# Designing a nanobody against a Succinimonas Hpt domain-containing protein

The target is an Hpt domain-containing protein from Succinimonas: MNNIDNINKKYIDETVGITGAEPFTAALGLFRTQVSEYIASCRTYFRKGEYEEAGRELHKIKGAASSIGLSRLAVKAKEMELSLLEKRENYPFDPEIAAFNELVVQDEATLGQYLKSFPE

The starting nanobody, numbered sequentially along its chain, is: QVKLQESGGGLVQPGESLTLSCAVSVRIDDIVIAGWYRQAPGKQREMVASIFIRGGPKYLDSVKGRFTVSRDNTKNTVKLQMNSLKPEDTAIYYCNAMVLRDGRSGHYWGQGTQVTVSS

Computed backbone of the complex, before any changes:
């Protein structure tokens, strides 16, 4: 189910009022691929025991999500970053990533639907 | 941290041309969409031209055929060629970019450059 509270409506409304919706639509179209790349890098660093580098990849996901108003994803990515840095080798990587990817699907749909409500 | 720096503004007469440049501190390939916006005194900021990393440019109707937006990957700049300038083009012109890569993702604005067209 789509839930508007999972995105930063105020930020989106204010920015669309200046730039139109096209920048957000363009960025959303690339978001899934970019997040996939960061996750792949994060996994590689995690497997090598390079936890600071792995955490930085999660930080990049947070930044990307924030930049297009995916606030729940940004919060979740930050929580994952902090948890990975704290737990290190004990971080439950695969379950956390699987759960995150489910949220990505949901919140991309929510944002995509919301963006359609703006005139061009 | 991404920085955008506009240049090329100035005072010109109607019918003359100017080229605005926007230097970006990230690779042009990291920019999803860049554009030029303008704001005249007492008016709302409006999109003038935009260029999509994987698409063609878009223009405000009143500047179509006179303005051309482009990217220069070797100089890391976004340019706006403004031909046949009219007094109604007088405004502060802002560069804007949405970056969606690395730790530098975000939506960024320059400080603006003044374009004045007076007879």
């Amino acid at each position: 189910m789509n839930n508007i509270d999972n995105i930063n409506k105020k930020y989106i409304d204010e920015t669309v009022g200046i730039t139109g919706a096209e920048p957000f639509t363009a960025a959303l179209g690339l978001f899934r691929t970019q997040v996939s790349e960061y996750i792949a890098s994060c996994r590689t660093y995690f497997r090598k025991g390079e936890y600071e580098e792995a955490g930085r990849e999660l930080h990049k996901i947070k930044g990307a999500a924030s930049s297009i108003g995916l606030s729940r994803l940004a919060v979740k990515a930050k929580e994952m970053e902090l948890s990975l840095l704290e737990k290190r080798e004990n971080y439950p990587f695969d379950p956390e990533i699987a759960a995150f990817n489910e949220l990505v699907v949901q919140d991309e749909a929510t944002l995509g639907q919301y963006l359609k409500s703006f005139p061009e | 941290q991404v920085k955008l720096q506009e240049s090329g503004g100035g005072l010109v007469q109607p019918g003359e041309s100017l080229t605005l440049s926007c230097a970006v501190s990230v690779r042009i390939d990291d920019i999803v969409i860049a554009g030029w916006y303008r704001q005249a005194p007492g008016k709302q900021r409006e999109m003038v031209a935009s260029i999509f990393i994987r698409g063609g440019p878009k223009y405000l109707d009143s500047v179509k055929g006179r303005f051309t937006v482009s990217r220069d990957n070797t100089k890391n700049t976004v340019k706006l060629q403004m031909n046949s300038l009219k007094p109604e083009d007088t405004a502060i012109y802002y560069c804007n970019a949405m970056v969606l890569r690395d730790g530098r993702s975000g939506h960024y604005w320059g400080q603006g450059t003044q374009v004045t067209v007076s007879s």

All structures here are predictions, and the binding outcomes are computed from their interfaces rather than measured.

## CDR3 and CDR2

The first design makes the mutation D102E in the binder's CDR3. The starting nanobody has no reliable pose, so D102 has no contacts to assign. Predicted binding is reduced. Glutamate keeps the charge and adds one methylene, but the pose remains uncertain and offers no explanation. The starting sequence stays as the reference, meaning the best design so far, on which the next is built.

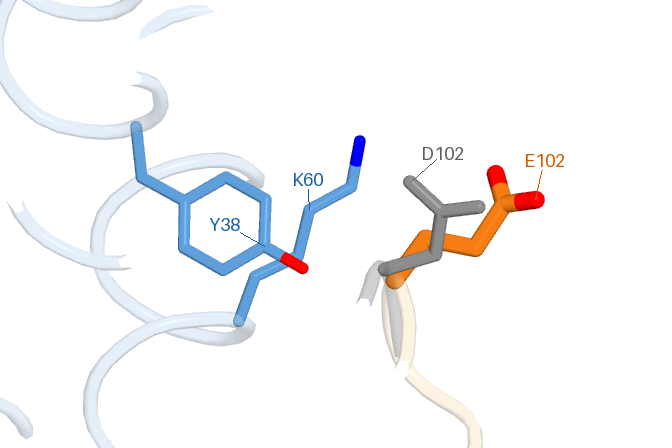
D102E is shown with target Y38 and K60, with the old side chain in gray, the new one in orange and target residues in blue. Throughout, dashed lines are the polar contacts of just the one model drawn; the discussion ignores those that don't recur across predictions.

M98E replaces a flexible, hydrophobic CDR3 side chain, whose partners are also unknown, with an acid. This design ranks worse than the reference. It too cannot be placed reliably on the target, so the loss cannot be traced to any contact.

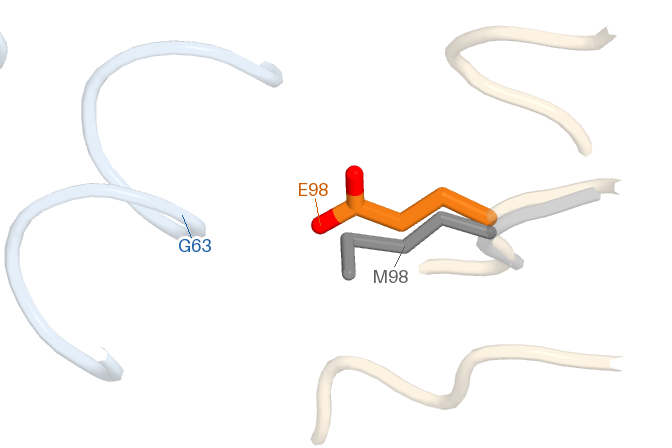
M98E is shown with target G63, with the old binder laid onto the new pose.

In CDR2, F52T exchanges an aromatic ring, again without assignable contacts, for a small polar side chain. Predicted affinity rises sharply, and this design becomes the reference. The nanobody now has a defined pose, with T52 just brushing target E22. Such a light contact suggests that the benefit comes mainly from removing a ring that fits poorly.

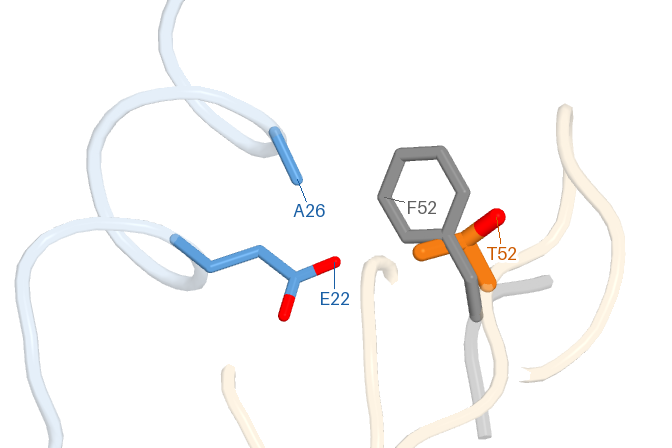
F52T is shown with target E22 and A26.

## CDR3 and CDR1 against the target's helices

L100F changes a CDR3 leucine that rests against target L30, Q34 and A64 and makes a backbone hydrogen bond to Q34. The design is inferior by the score. The ring keeps those neighbors and adds target A27, F31 and I68, but the hydrogen bond disappears. A plausible reading is that accommodating the ring shifts the loop, at a cost the extra packing does not repay.

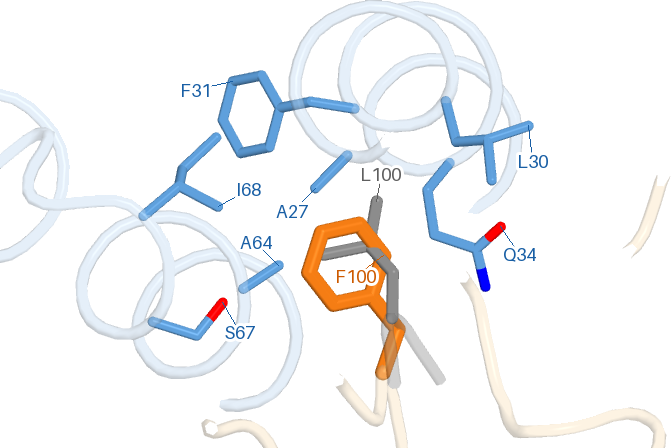
L100F is shown among target A27, L30, F31, Q34, A64 and I68.

In CDR1, I33S shortens a side chain that lies against target E22, P23 and A26. Predicted binding is improved, so S33 is carried forward. Serine retains only the contact with P23. Elsewhere, binder Y37 gains packing with target I18, and binder T52 with target E22 and A26, while hydrogen bonds to target T19 and E22 and the contact between binder H107 and target T19 are lost. The smaller residue may let the surrounding surface settle more comfortably.

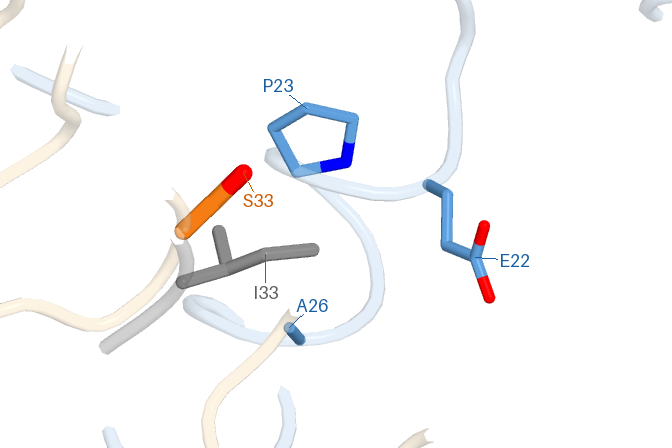
I33S is shown with target E22, P23 and A26.

## Along the CDR3 loop

The next design combines L100I and D102Y. In the reference, L100 contacts target A27, L30, Q34 and A64, while D102 hydrogen-bonds to target Y38 and forms a salt bridge with target K60. Predicted affinity falls steeply. I100 keeps the backbone bond to Q34 but no longer reaches A64, and Y102 only grazes Y38. Losing the aspartate's polar interactions is a likely cost, although the two mutations cannot be judged separately.

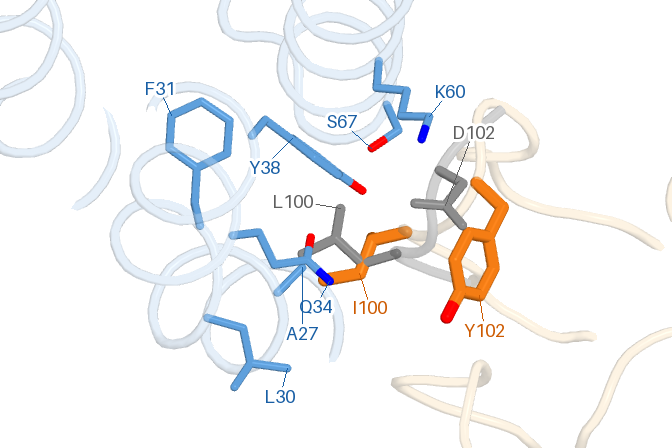
L100I and D102Y are shown with target A27, L30, Q34, Y38 and K60.

L100E places a carboxylate where leucine sits among target A27, L30, Q34 and A64. This mutation is expected to reduce affinity greatly. The nanobody no longer has a dependable pose. Burying a charge among mostly nonpolar neighbors means stripping away its water with little compensation, which is probably the trouble here.

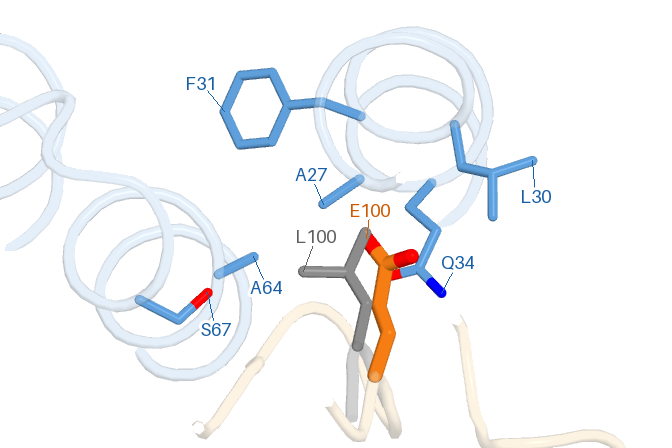
L100E is laid onto the earlier design's pose, beside target A27, L30, F31, Q34 and A64.

L100Q offers the same target patch a neutral amide in place of leucine. The design ranks far worse. Glutamine finds a hydrogen bond to target S67 but gives up the leucine's packing and the backbone bond to target Q34. Charge therefore seems to be only part of the glutamate's problem: this site appears to prefer a hydrophobic side chain of the right shape.

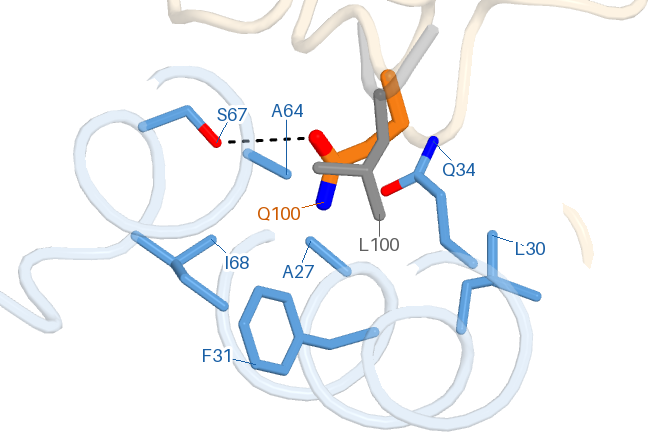
L100Q is shown with target A27, L30, Q34, A64 and S67.

One position along, R101I replaces an arginine that makes only glancing contact with target Q34 and Y38. Predicted binding is strongly reduced. Isoleucine touches the same pair just as lightly, and binder M98 shifts from target F24 to A27. These small differences do not explain so large a loss.

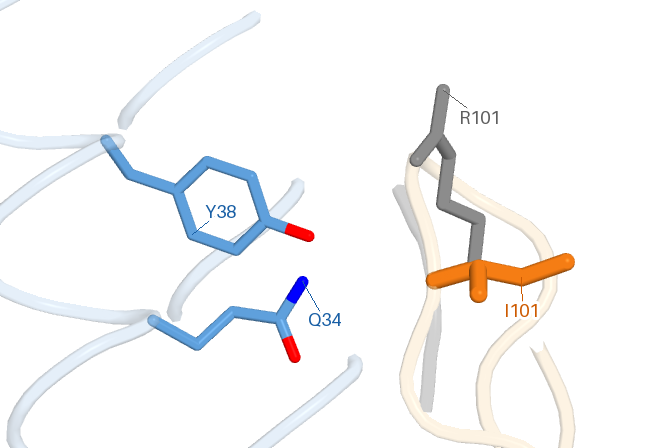
R101I is shown with target Q34 and Y38.

M98L alters the methionine nestled against target P23, F24 and I68. It is expected to enhance affinity, and L98 joins the reference. Leucine keeps only P23, binder H107 picks up target F24, and binder L100 loses its contact with target L30. The contacts give no clear reason for the gain, though a less flexible hydrophobic side chain may cost less to hold in place.

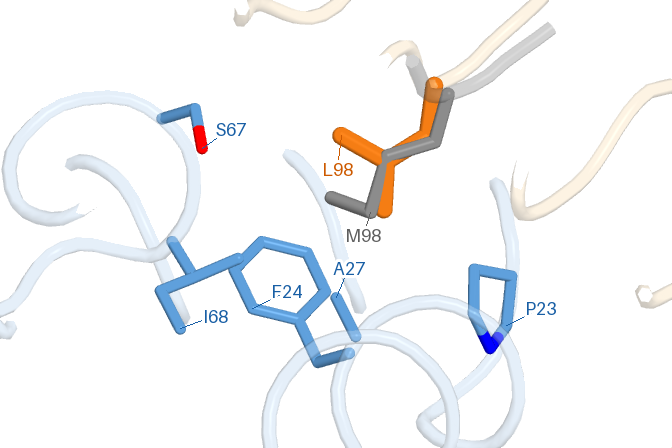
M98L is shown with target P23, F24, A27, S67 and I68.

R101H and G103L come together. R101 skims target Q34 and Y38, and G103 scarcely reaches target K60. The design is superior by the score, and both mutations are kept. H101 remains peripheral, whereas L103 lies against target H59 and K60. Binder S105 gains contact with target A64, while binder D102 loses one hydrogen bond to target Y38 and binder H107 leaves target F24. Leucine can cover a histidine ring and the hydrocarbon stem of a lysine, which could explain the gain, but neither mutation is tested alone.

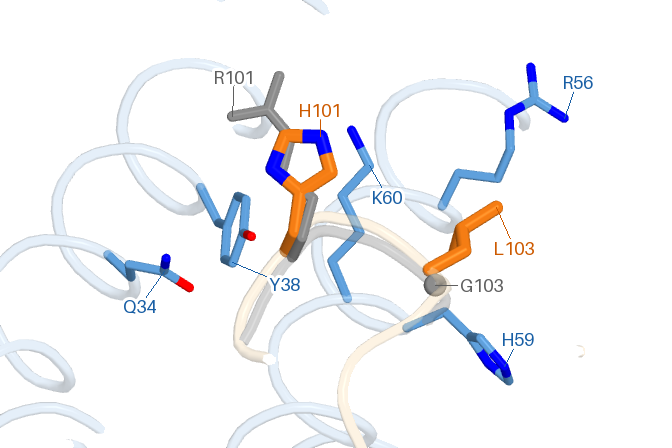
R101H and G103L are shown with target Q34, Y38, R56, H59 and K60.

Near the base of the loop, N96V is paired with L98F. N96 lightly touches target T19, and L98 sits against target P23. Predicted affinity falls a long way. V96 has no consistent partner, while F98 spreads across target P23, A27, S67 and I68. Binder Y37 and H107 gain hydrogen bonds, but binder R45 leaves target I18 and binder S105 leaves target A64. The ring may force a less favorable seating, or valine may disturb the loop's base.

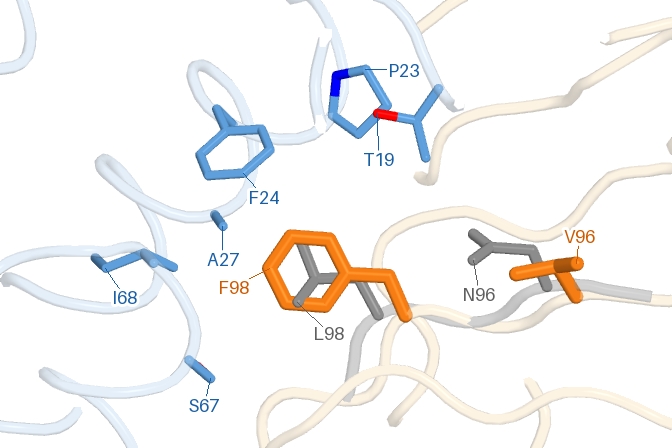
N96V and L98F are shown with target T19, P23, F24, A27, S67 and I68.

## The three loops, from target E22 to K60

T52F and G55V both change CDR2, where T52 contacts target E22 and G55 has no regular partner. The pair ranks worse than the reference. F52 touches target E22 and P23, and V55 makes no lasting contact. In CDR3, L103 gains target R56 while S105 loses target A64. The result agrees with the earlier preference for threonine over phenylalanine, although replacing a loop glycine could also contribute.

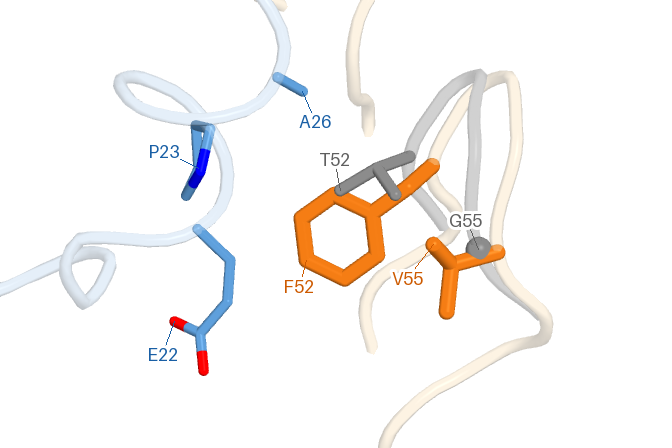
T52F and G55V are shown with target E22, P23 and A26.

S33L and G106H enlarge two small binder residues: S33, which rests on target P23, and G106, which grazes target S67. Predicted binding is greatly reduced. No trustworthy pose emerges, so there are no new contacts to read. Crowding at position 33 would fit the earlier result there, but the histidine may share responsibility.

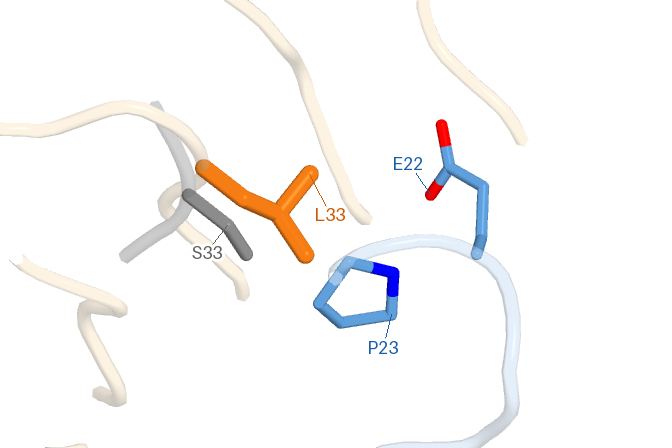
S33L is shown with target E22 and P23.

T52P puts proline in place of the threonine lying against target E22. By the score, this design is inferior. Proline still contacts E22, and binder S33 gains a hydrogen bond to that residue. Target L30 trades binder I53 for L100, and binder S105 loses target A64. Proline's constrained backbone may reshape CDR2, suggesting that small size alone is not enough at position 52.

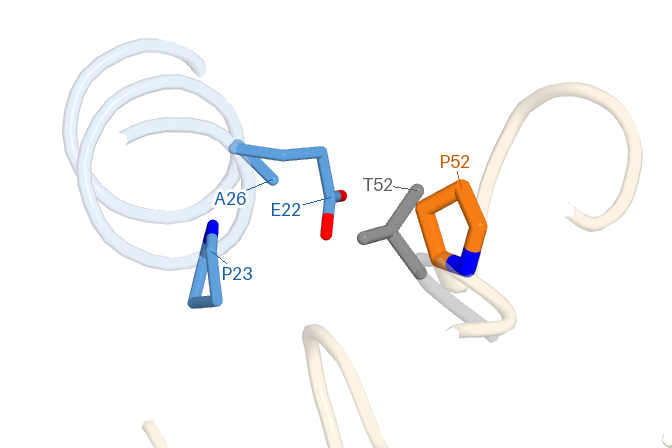
T52P is shown with target E22, P23 and A26.

S33I restores the starting isoleucine where serine touches target P23. Predicted affinity falls sharply. I33 reaches target T19 as well as P23, and binder T52, L98 and L100 also add contacts. However, binder V32, Y37 and R45 lose their packing with target A26, T19 and I18, respectively. Serine now beats isoleucine in two backgrounds, supporting the idea that bulk here holds the neighboring framework away from the target.

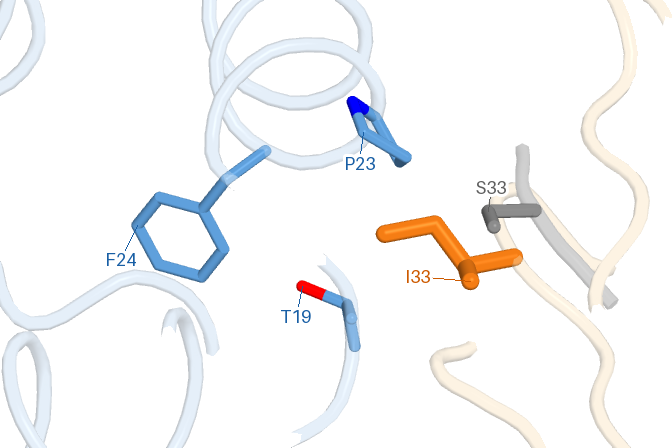
S33I is shown with target T19, P23 and F24.

L100N and L103G change two CDR3 leucines. L100 contacts target A27 and A64 and bonds through its backbone to target Q34, while L103 covers target H59 and K60. The design ranks far worse, and the reference stands. Its placement on the target becomes uncertain. Removing both hydrophobic contacts probably leaves the loop poorly anchored, consistent with the other polar replacements at position 100, though each mutation's share is unknown.

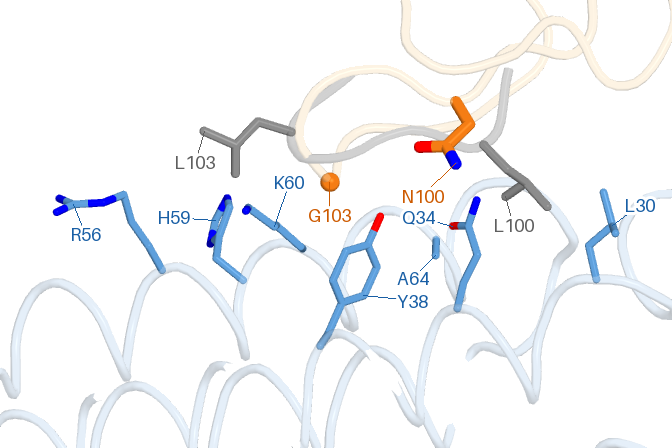
L100N and L103G are laid onto the earlier design's pose, beside target L30, Q34, H59, K60 and A64.

## The whole interface

The best design carries I33S, F52T, M98L, R101H and G103L. It ranks far better than the start and has a confidently predicted interface.

Its sequence is: QVKLQESGGGLVQPGESLTLSCAVSVRIDDIVSAGWYRQAPGKQREMVASITIRGGPKYLDSVKGRFTVSRDNTKNTVKLQMNSLKPEDTAIYYCNALVLHDLRSGHYWGQGTQVTVSS

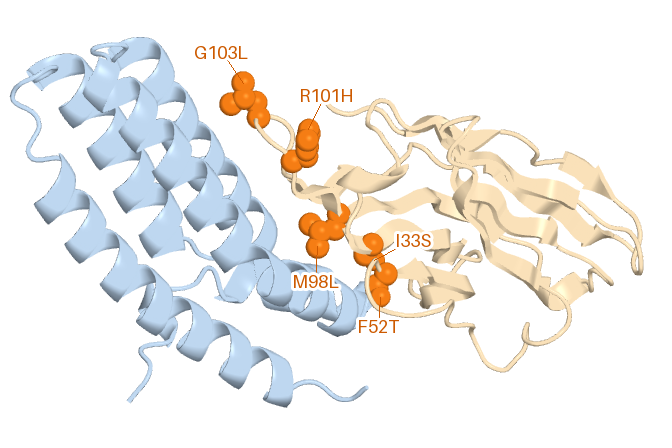
The final complex is shown with the target in pale blue, the binder in pale orange and side chains that differ from the start as orange spheres.

Against this target, the predictions favor a CDR3 that lays leucines on the helices. L100 meets target A27 and A64, with a backbone hydrogen bond to target Q34, and every design that replaces it ranks worse. L98 rests on target P23, and L103, introduced together with H101, covers target H59 and K60. Between the leucines, the models favor keeping D102, which forms a salt bridge with target K60 and a backbone hydrogen bond to target Y38.

Facing target E22 and P23, they favor small polar residues, serine at 33 and threonine at 52. Around these, binder V32 contacts target A26 and A27, binder I53 meets target L30, and binder K58 forms salt bridges with target E22 and E120. Framework residues Y37, R45 and W109 gather around target I18. These supporting positions are never mutated, so their preferences remain open.

The predictions argue against polar, charged or aromatic residues at 100, bulk at 33, phenylalanine or proline at 52, and isoleucine at 101. Larger side chains often touch more of this target yet rank worse, so the favored residue is one that fits its own patch while leaving its neighbors seated.